# Exploring a nanobody against the RYK WIF domain

The target is the WIF domain of human tyrosine-protein kinase RYK: LYLSEDEVRRLIGLDAELYYVRNDLISHYALSFSLLVPSETNFLHFTWHAKSKVEYKLGFQVDNVLAMDMPQVNISVQGEVPRTLSVFRVELSCTGKVDSEVMILMQLNLTVNSSKNFTVLNFKRRKMC

The starting nanobody, numbered sequentially along its chain: QLQLVESGGGLVQAGGSMRLSCAASGTILNRAMGWHRQAPGKQRELVARIYGGTTYYDDSVKGRFTISRDNTKNTVYLQMNSLKVEDTAVYYCAAALMYWPNDDADEYDYWGQGTQVTVSS

A model of the two together, with the target as the first chain:
Amino acid sequence: LYLSEDEVRRLIGLDAELYYVRNDLISHYALSFSLLVPSETNFLHFTWHAKSKVEYKLGFQVDNVLAMDMPQVNISVQGEVPRTLSVFRVELSCTGKVDSEVMILMQLNLTVNSSKNFTVLNFKRRKMC
Amino acid sequence: QLQLVESGGGLVQAGGSMRLSCAASGTILNRAMGWHRQAPGKQRELVARIYGGTTYYDDSVKGRFTISRDNTKNTVYLQMNSLKVEDTAVYYCAAALMYWPNDDADEYDYWGQGTQVTVSS
């Protein structure tokens, strides 16, 4: 699970990939970032795949529902992580009613081999509305 | 700690209407709010949910029930129309910090004590 070079360039201005998970290792340092999303950027792109059966569940929190609609994704909010390298998109839409910086939390719960325990990944963004 | 108190339940004849209220002890503005119900001997089930401007209804109540909220009064409502005997249950108000679109009773952080709704034929 990572941000592509194009996505990192759009958000941070660096020519690099940002890995949250690589070779089954979680970067808690990368997950600690609260990345800024400029007002003109309405879509976020995440690149992912799994080498084995991994199930996922997506949840969202925004801290100002007056300024921003609930985030939308172009994939099911639960299912199996793709076995081939794939990109999913998160839409962040401002309501236009209030100008505010909106804190967004996307929570990704991952379950390996149908275990009762799951790994929680939290992605923090600050969307300018 | 958020506290939730339901009111407005009681006895009503089939085809009738009733409005339930859920008063919260604090702000509900950025919270997912839901009504669940539990009939005797059955599992608790989601009836309706509201988060921001987005609502969800179970197919069994869609078109008959309306969830709404008043953020200034920190109150959530469930307007129930065209009531059926099958709607007889204890109705619970619930609140969650996180919105989970697939919704599960385990995803709610706060619950009220419930209000009885009885629909007679």

All structures and binding outcomes here are computed predictions, with no measurements behind them.

## Round 1

Does the binder attach better after Y51W, T54S, W100T and N102D?

No, it is predicted to attach less well, so the starting design remains the baseline, the best so far. There, binder Y51 hydrogen-bonds to the backbone of target V62, W100 lies against target K57, L58, G59 and Q107, and N102 hydrogen-bonds to target Q78. Threonine may be too small to replace W100, but the variant's pose is uncertain.

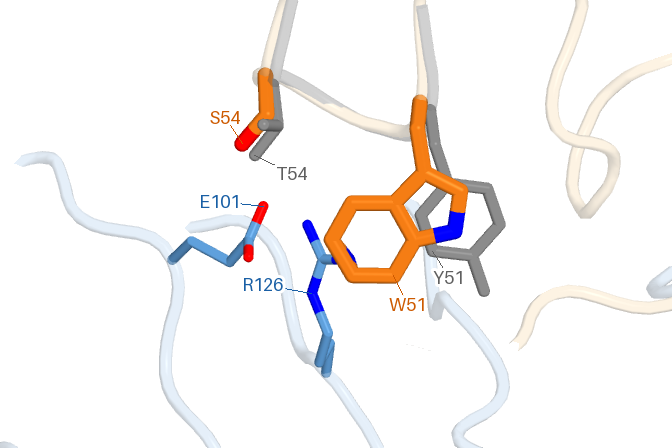
Y51W and T54S near target E101 and R126, with the old binder overlaid on the new pose (old side chains gray, new orange, target residues blue). In every panel, a dashed line is a polar contact in that particular model; the discussion ignores those that don't recur across predictions.

## Round 2

Do W100F, D104R and E107D improve binding?

No, predicted binding is about the same, and the baseline stays. Binder position 100 remains aromatic, and 107 keeps the negative charge that pairs with target K57. This may explain the tolerance, though the new contacts are unclear.

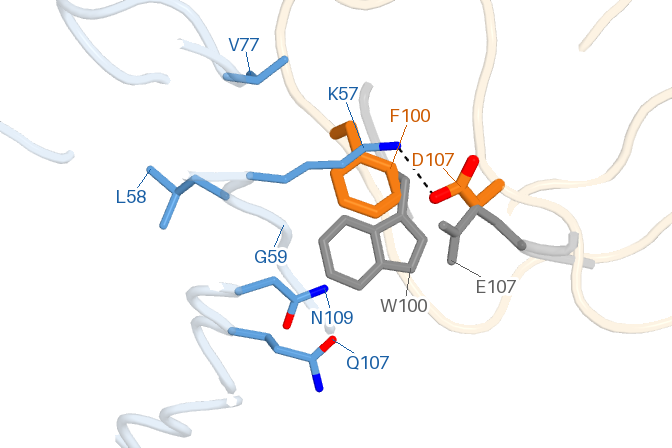
W100F and E107D with target K57, L58, G59 and Q107.

## Round 3

Is a variant with Y99K, P101I and N102M at least as good as the baseline?

No, it is predicted to fall short. In the baseline, binder Y99 rests on target M70 and P101 on target V77. No reliable pose emerges, but adding charge beside methionine and losing proline's rigidity could both hurt.

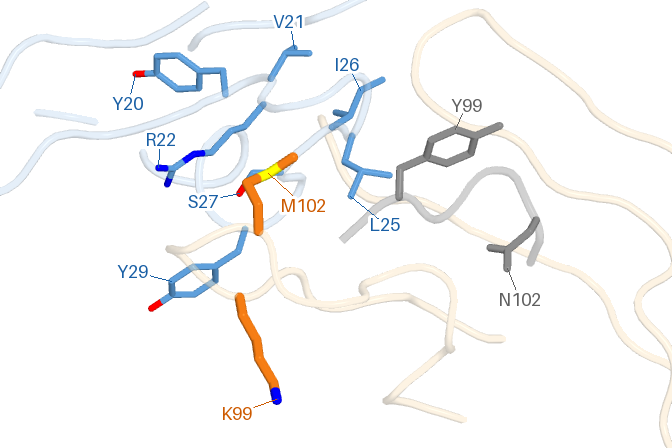
N102M and Y99K near target Y20, R22 and Y29, with the old binder overlaid on the new pose.

## Round 4

Do L29Y, L97T and Y99A leave affinity intact?

No, predicted affinity drops. Binder L29 normally touches target V65, while L97 and Y99 hydrogen-bond through their backbones to target Q61 and F60. Alanine could keep such a bond but offers target M70 little surface. The new arrangement is uncertain.

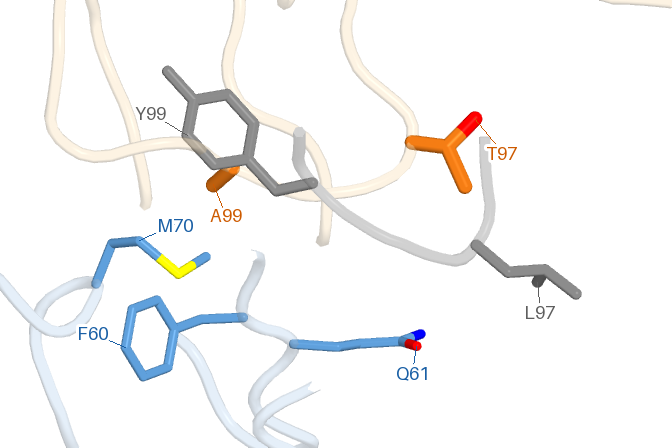
Y99A and L97T with target F60, Q61 and M70.

## Round 5

Do Y51S, M98N and P101F make the binder weaker?

Yes, it is predicted to be weaker. Binder M98 spans target G59, F60, Q61 and L105, and Y51 covers target V65 and M70. Shorter polar residues plausibly give up this packing, although the variant cannot be placed reliably.

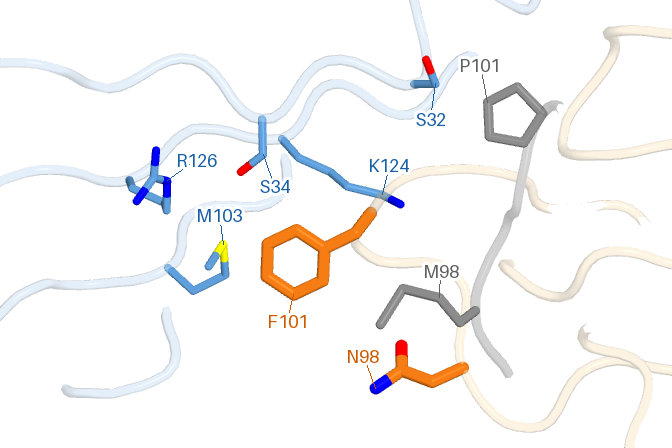
P101F and M98N near target M103, K124 and R126, with the old binder overlaid on the new pose.

## Round 6

Does the binder attach better with G52S, Y99W, W100F and N102G?

No, it is expected to attach less well. Glycine removes the binder side chain that reaches target K57 and Q78, and tryptophan may crowd target M70. Without a dependable pose, both explanations are tentative.

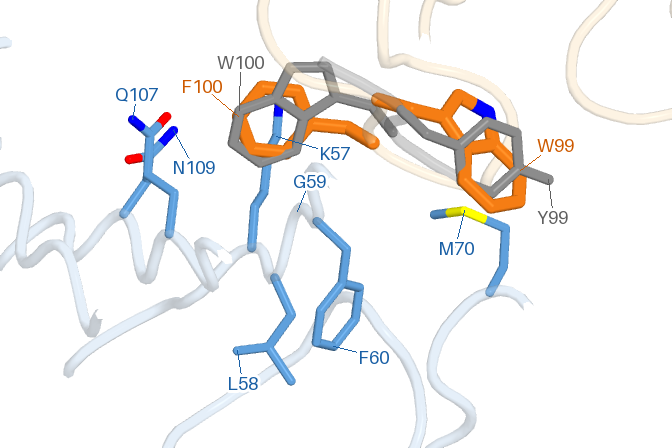
W100F and Y99W with target K57, G59, F60 and M70.

## Round 7

Is the variant with M98H, Y99D, W100L and P101Y an improvement?

No, it is a predicted regression. These substitutions rewrite the stretch of the binder's CDR3 loop that follows the target strand from K57 to Q61. Its new placement is unclear, but polar groups at 98 and 99 may suit target L105 and M70 poorly.

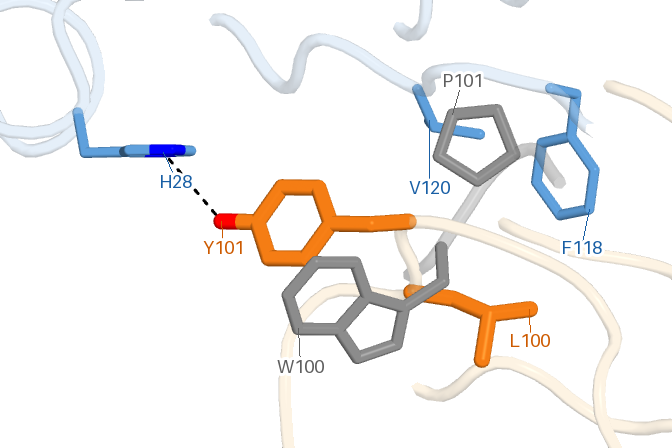
W100L and P101Y near target H28, F118 and V120, with the old binder overlaid on the new pose.

## Round 8

With the baseline as the bar, do N30I, L97N, Y99I and N102Y clear it?

No, predicted binding falls short. Binder N30 hydrogen-bonds to the backbone of target D63 and V65, which an isoleucine side chain cannot do. The ring against target M70 also disappears, and the doubtful pose leaves the cause open.

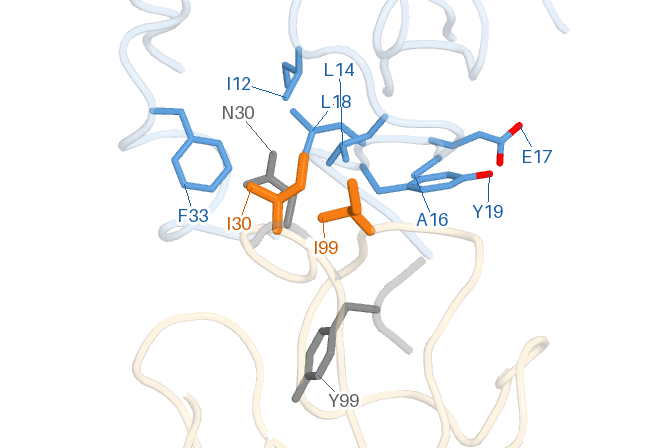
Y99I and N30I near target L14, L18 and Y19, with the old binder overlaid on the new pose.

## Round 9

Does affinity survive M98F, W100F and N102D intact?

No, computed affinity falls. A rigid ring at binder position 98 may fit against target G59 through Q61 less easily than flexible methionine, though no trustworthy pose confirms this.

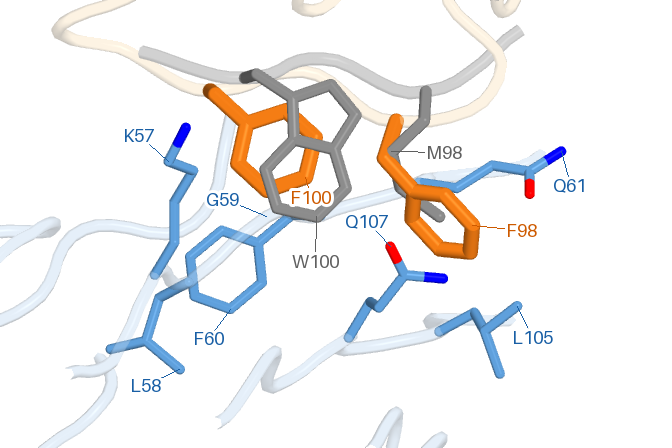
M98F and W100F with target G59, F60, Q61 and L105.

## Round 10

Do Y51R, N102D and D106E weaken binding?

Yes, modelled binding is weaker. Arginine puts a charge where binder Y51 meets the nonpolar target residues V65 and M70, and aspartate cannot donate a hydrogen bond to target Q78. Either might matter, but the new contacts are unresolved.

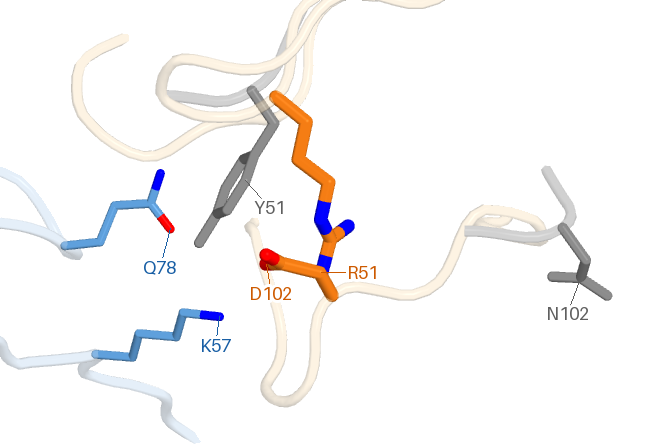
N102D and Y51R with target K57 and Q78, with the old binder overlaid on the new pose.

## Round 11

After G52I, M98Y and N102L, does the binder attach better?

No, it is predicted to attach less well. Binder G52 only grazes target V65, while M98 lies against the target strand. Extra bulk at either could disturb the fit, although the resulting pose is uncertain.

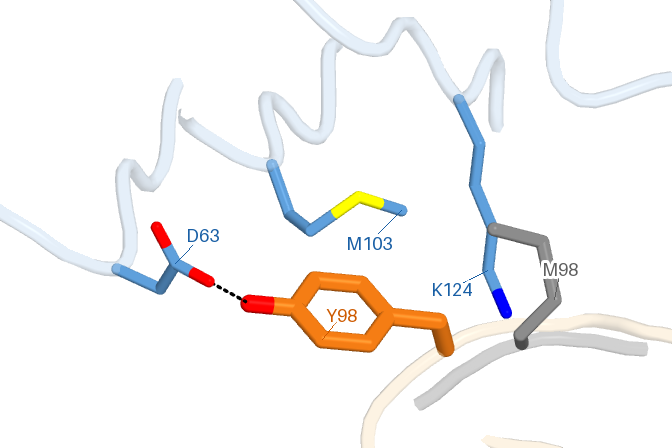
M98Y near target D63, M103 and K124, with the old binder overlaid on the new pose.

## Round 12

Do Y99F, W100F and E107D represent an improvement?

Yes, predicted binding improves, and all three enter the baseline. Binder F99 keeps the backbone bond to target F60 and the contact with M70. Binder F100 still covers target K57 through G59, now touching N109 instead of Q107, and D107 preserves the salt bridge to target K57.

Round 2 shares W100F and E107D, so the difference lies in adding Y99F, keeping D104, or both. A ring without a hydroxyl may better suit target M70.

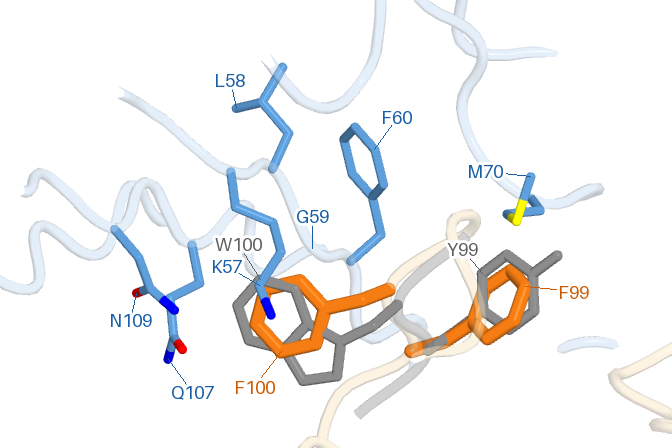
W100F and Y99F with target K57, F60, M70, Q107 and N109.

## Round 13

Is a variant with N30V, M98T and P101Y at least as good as the baseline?

Yes, it roughly matches it in prediction, but is not carried forward. Binder T98 gains hydrogen bonds to target Q61 and Q107, and Y101 reaches target F60 and bonds to the backbone of P71. Meanwhile, binder position 30 loses its bonds to target D63 and V65, 97 its bond to Q61, and 98 its contact with L105. Gains and losses appear to cancel.

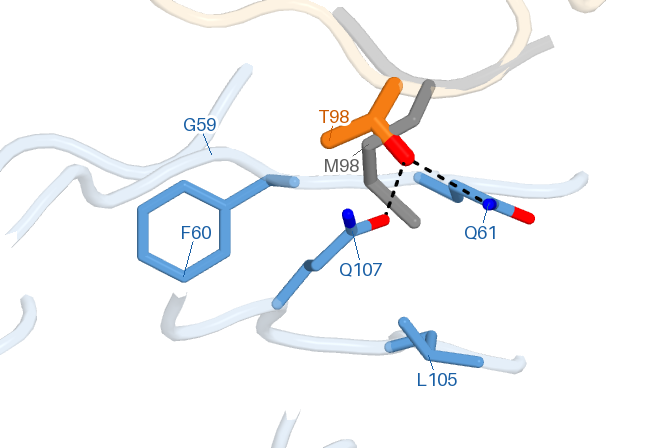
M98T with target G59, F60, Q61, L105 and Q107.

## Round 14

Do Y51I, L97E and A105L leave affinity where it is?

No, predicted affinity rises greatly, and this becomes the baseline. Binder I51 keeps touching target M70 but leaves V65, E97 retains the backbone bond to target Q61, and the binder's L105 makes no lasting contact. These contacts do not explain so large a gain.

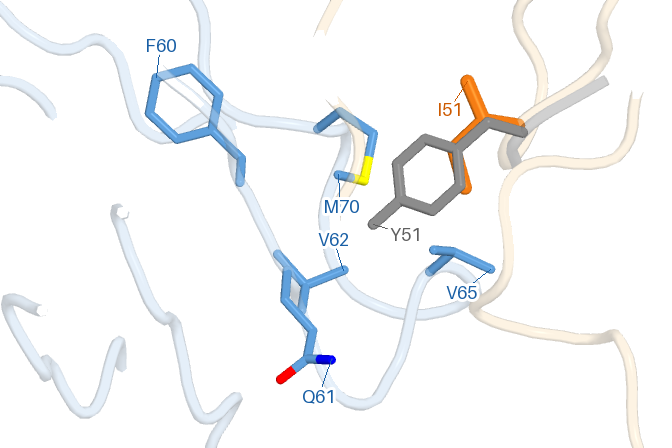
Y51I with target V62, V65 and M70.

## Round 15

Do A32N, D104R and D106E make this a weaker binder?

Yes, it is predicted to be weaker and is set aside. In this baseline, binder D104 forms a salt bridge with target K57, and reversing its charge removes that pairing, a possible cost. Binder R104 and E106 only brush the target, and N32 has no stable contact.

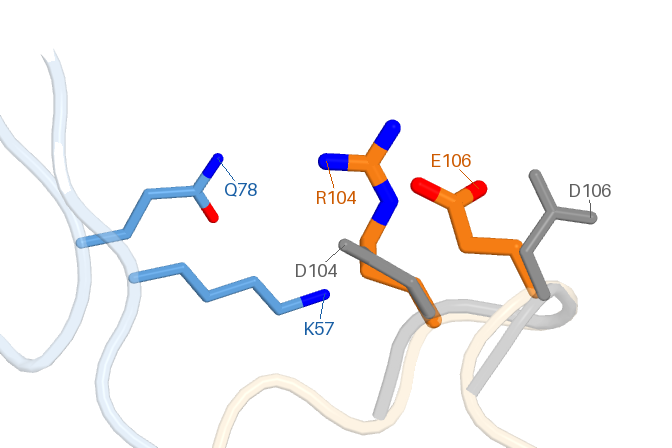
D104R and D106E with target K57 and Q78.

## Round 16

Does the binder attach better after A32N, G53S, Y56K and D104R?

Yes, it is predicted to attach better, and all four join the baseline. The contacts do not show why: binder N32, S53 and K56 make no steady contact, and R104 sits near the like charge of target K57.

Since A32N and D104R also appear in round 15, the lost salt bridge cannot alone decide the outcome. The difference comes from adding G53S and Y56K, omitting D106E, or some combination.

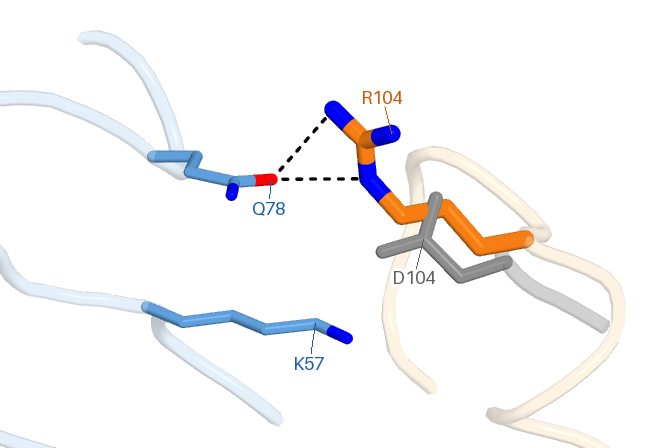
D104R with target K57 and Q78.

## Round 17

Do I51Y, T54S, F99Y and F100Y improve binding?

No, they cause a large predicted regression. Binder Y51 regains target V65, Y99 adds contacts including a hydrogen bond to target Q72, and Y100 keeps the same partners. However, binder L29 loses target V65 and L66, and M98 loses target L105. The added contacts may come at the expense of more valuable nonpolar packing.

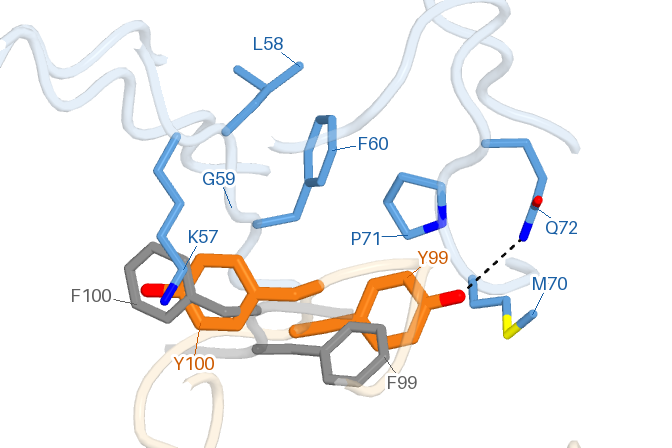
F99Y and F100Y with target K57, F60, M70, P71 and Q72.

## Round 18

Does a variant with E97L, F99Y and F100W at least match the baseline?

No, it is predicted to fall short, so the baseline stands. Restoring these starting residues preserves the backbone bonds to target F60 and Q61. Binder W100 touches target Q107 while M98 loses that contact, suggesting that the larger ring competes with its neighbor, though no substitution is tested alone.

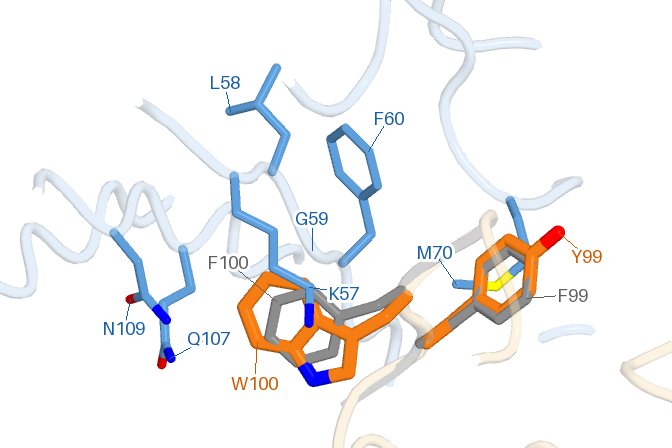
F100W and F99Y with target K57, F60, M70 and Q107.

## What does this target want from a binder?

The best design comes from round 16 and is predicted to bind far better than the start: QLQLVESGGGLVQAGGSMRLSCAASGTILNRNMGWHRQAPGKQRELVARIIGSTTKYDDSVKGRFTISRDNTKNTVYLQMNSLKVEDTAVYYCAAAEMFFPNDRLDDYDYWGQGTQVTVSS

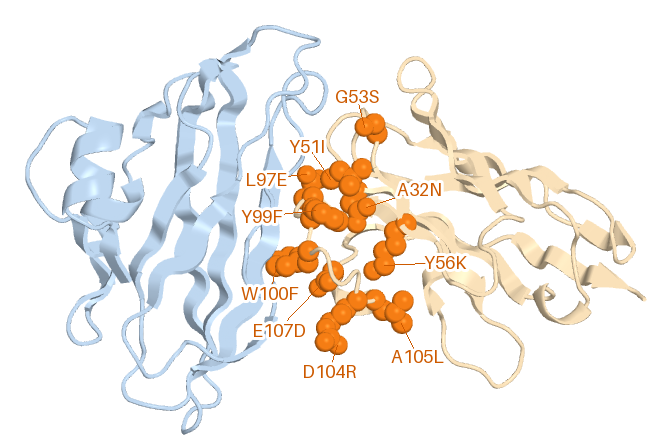
The final complex, with the target pale blue, the binder pale orange and side chains that differ from the start as orange spheres.

It carries A32N, Y51I, G53S, Y56K, L97E, Y99F, W100F, D104R, A105L and E107D. These arrive in groups, so individual contributions remain uncertain.

The predictions favor a CDR3 lying along the target strand, with binder positions 97 and 99 making backbone bonds to target Q61 and F60. Phenylalanine is the favored ring at 99, against target M70, and at 100, against target K57 through G59. Methionine suits 98, although threonine is tolerated in one combination. Binder P101 meets target V77, and an acidic residue at 107 pairs with target K57.

Outside CDR3, the favored design sets nonpolar I51 on target M70 and L29 on target V65 and L66, while N30 hydrogen-bonds to that loop's backbone.

The predictions disfavor combinations that put charged or small residues at binder positions 51 or 99, rings at 98, or nonaromatic residues at 100, along with those that gain contacts while sacrificing the packing of both L29 and M98.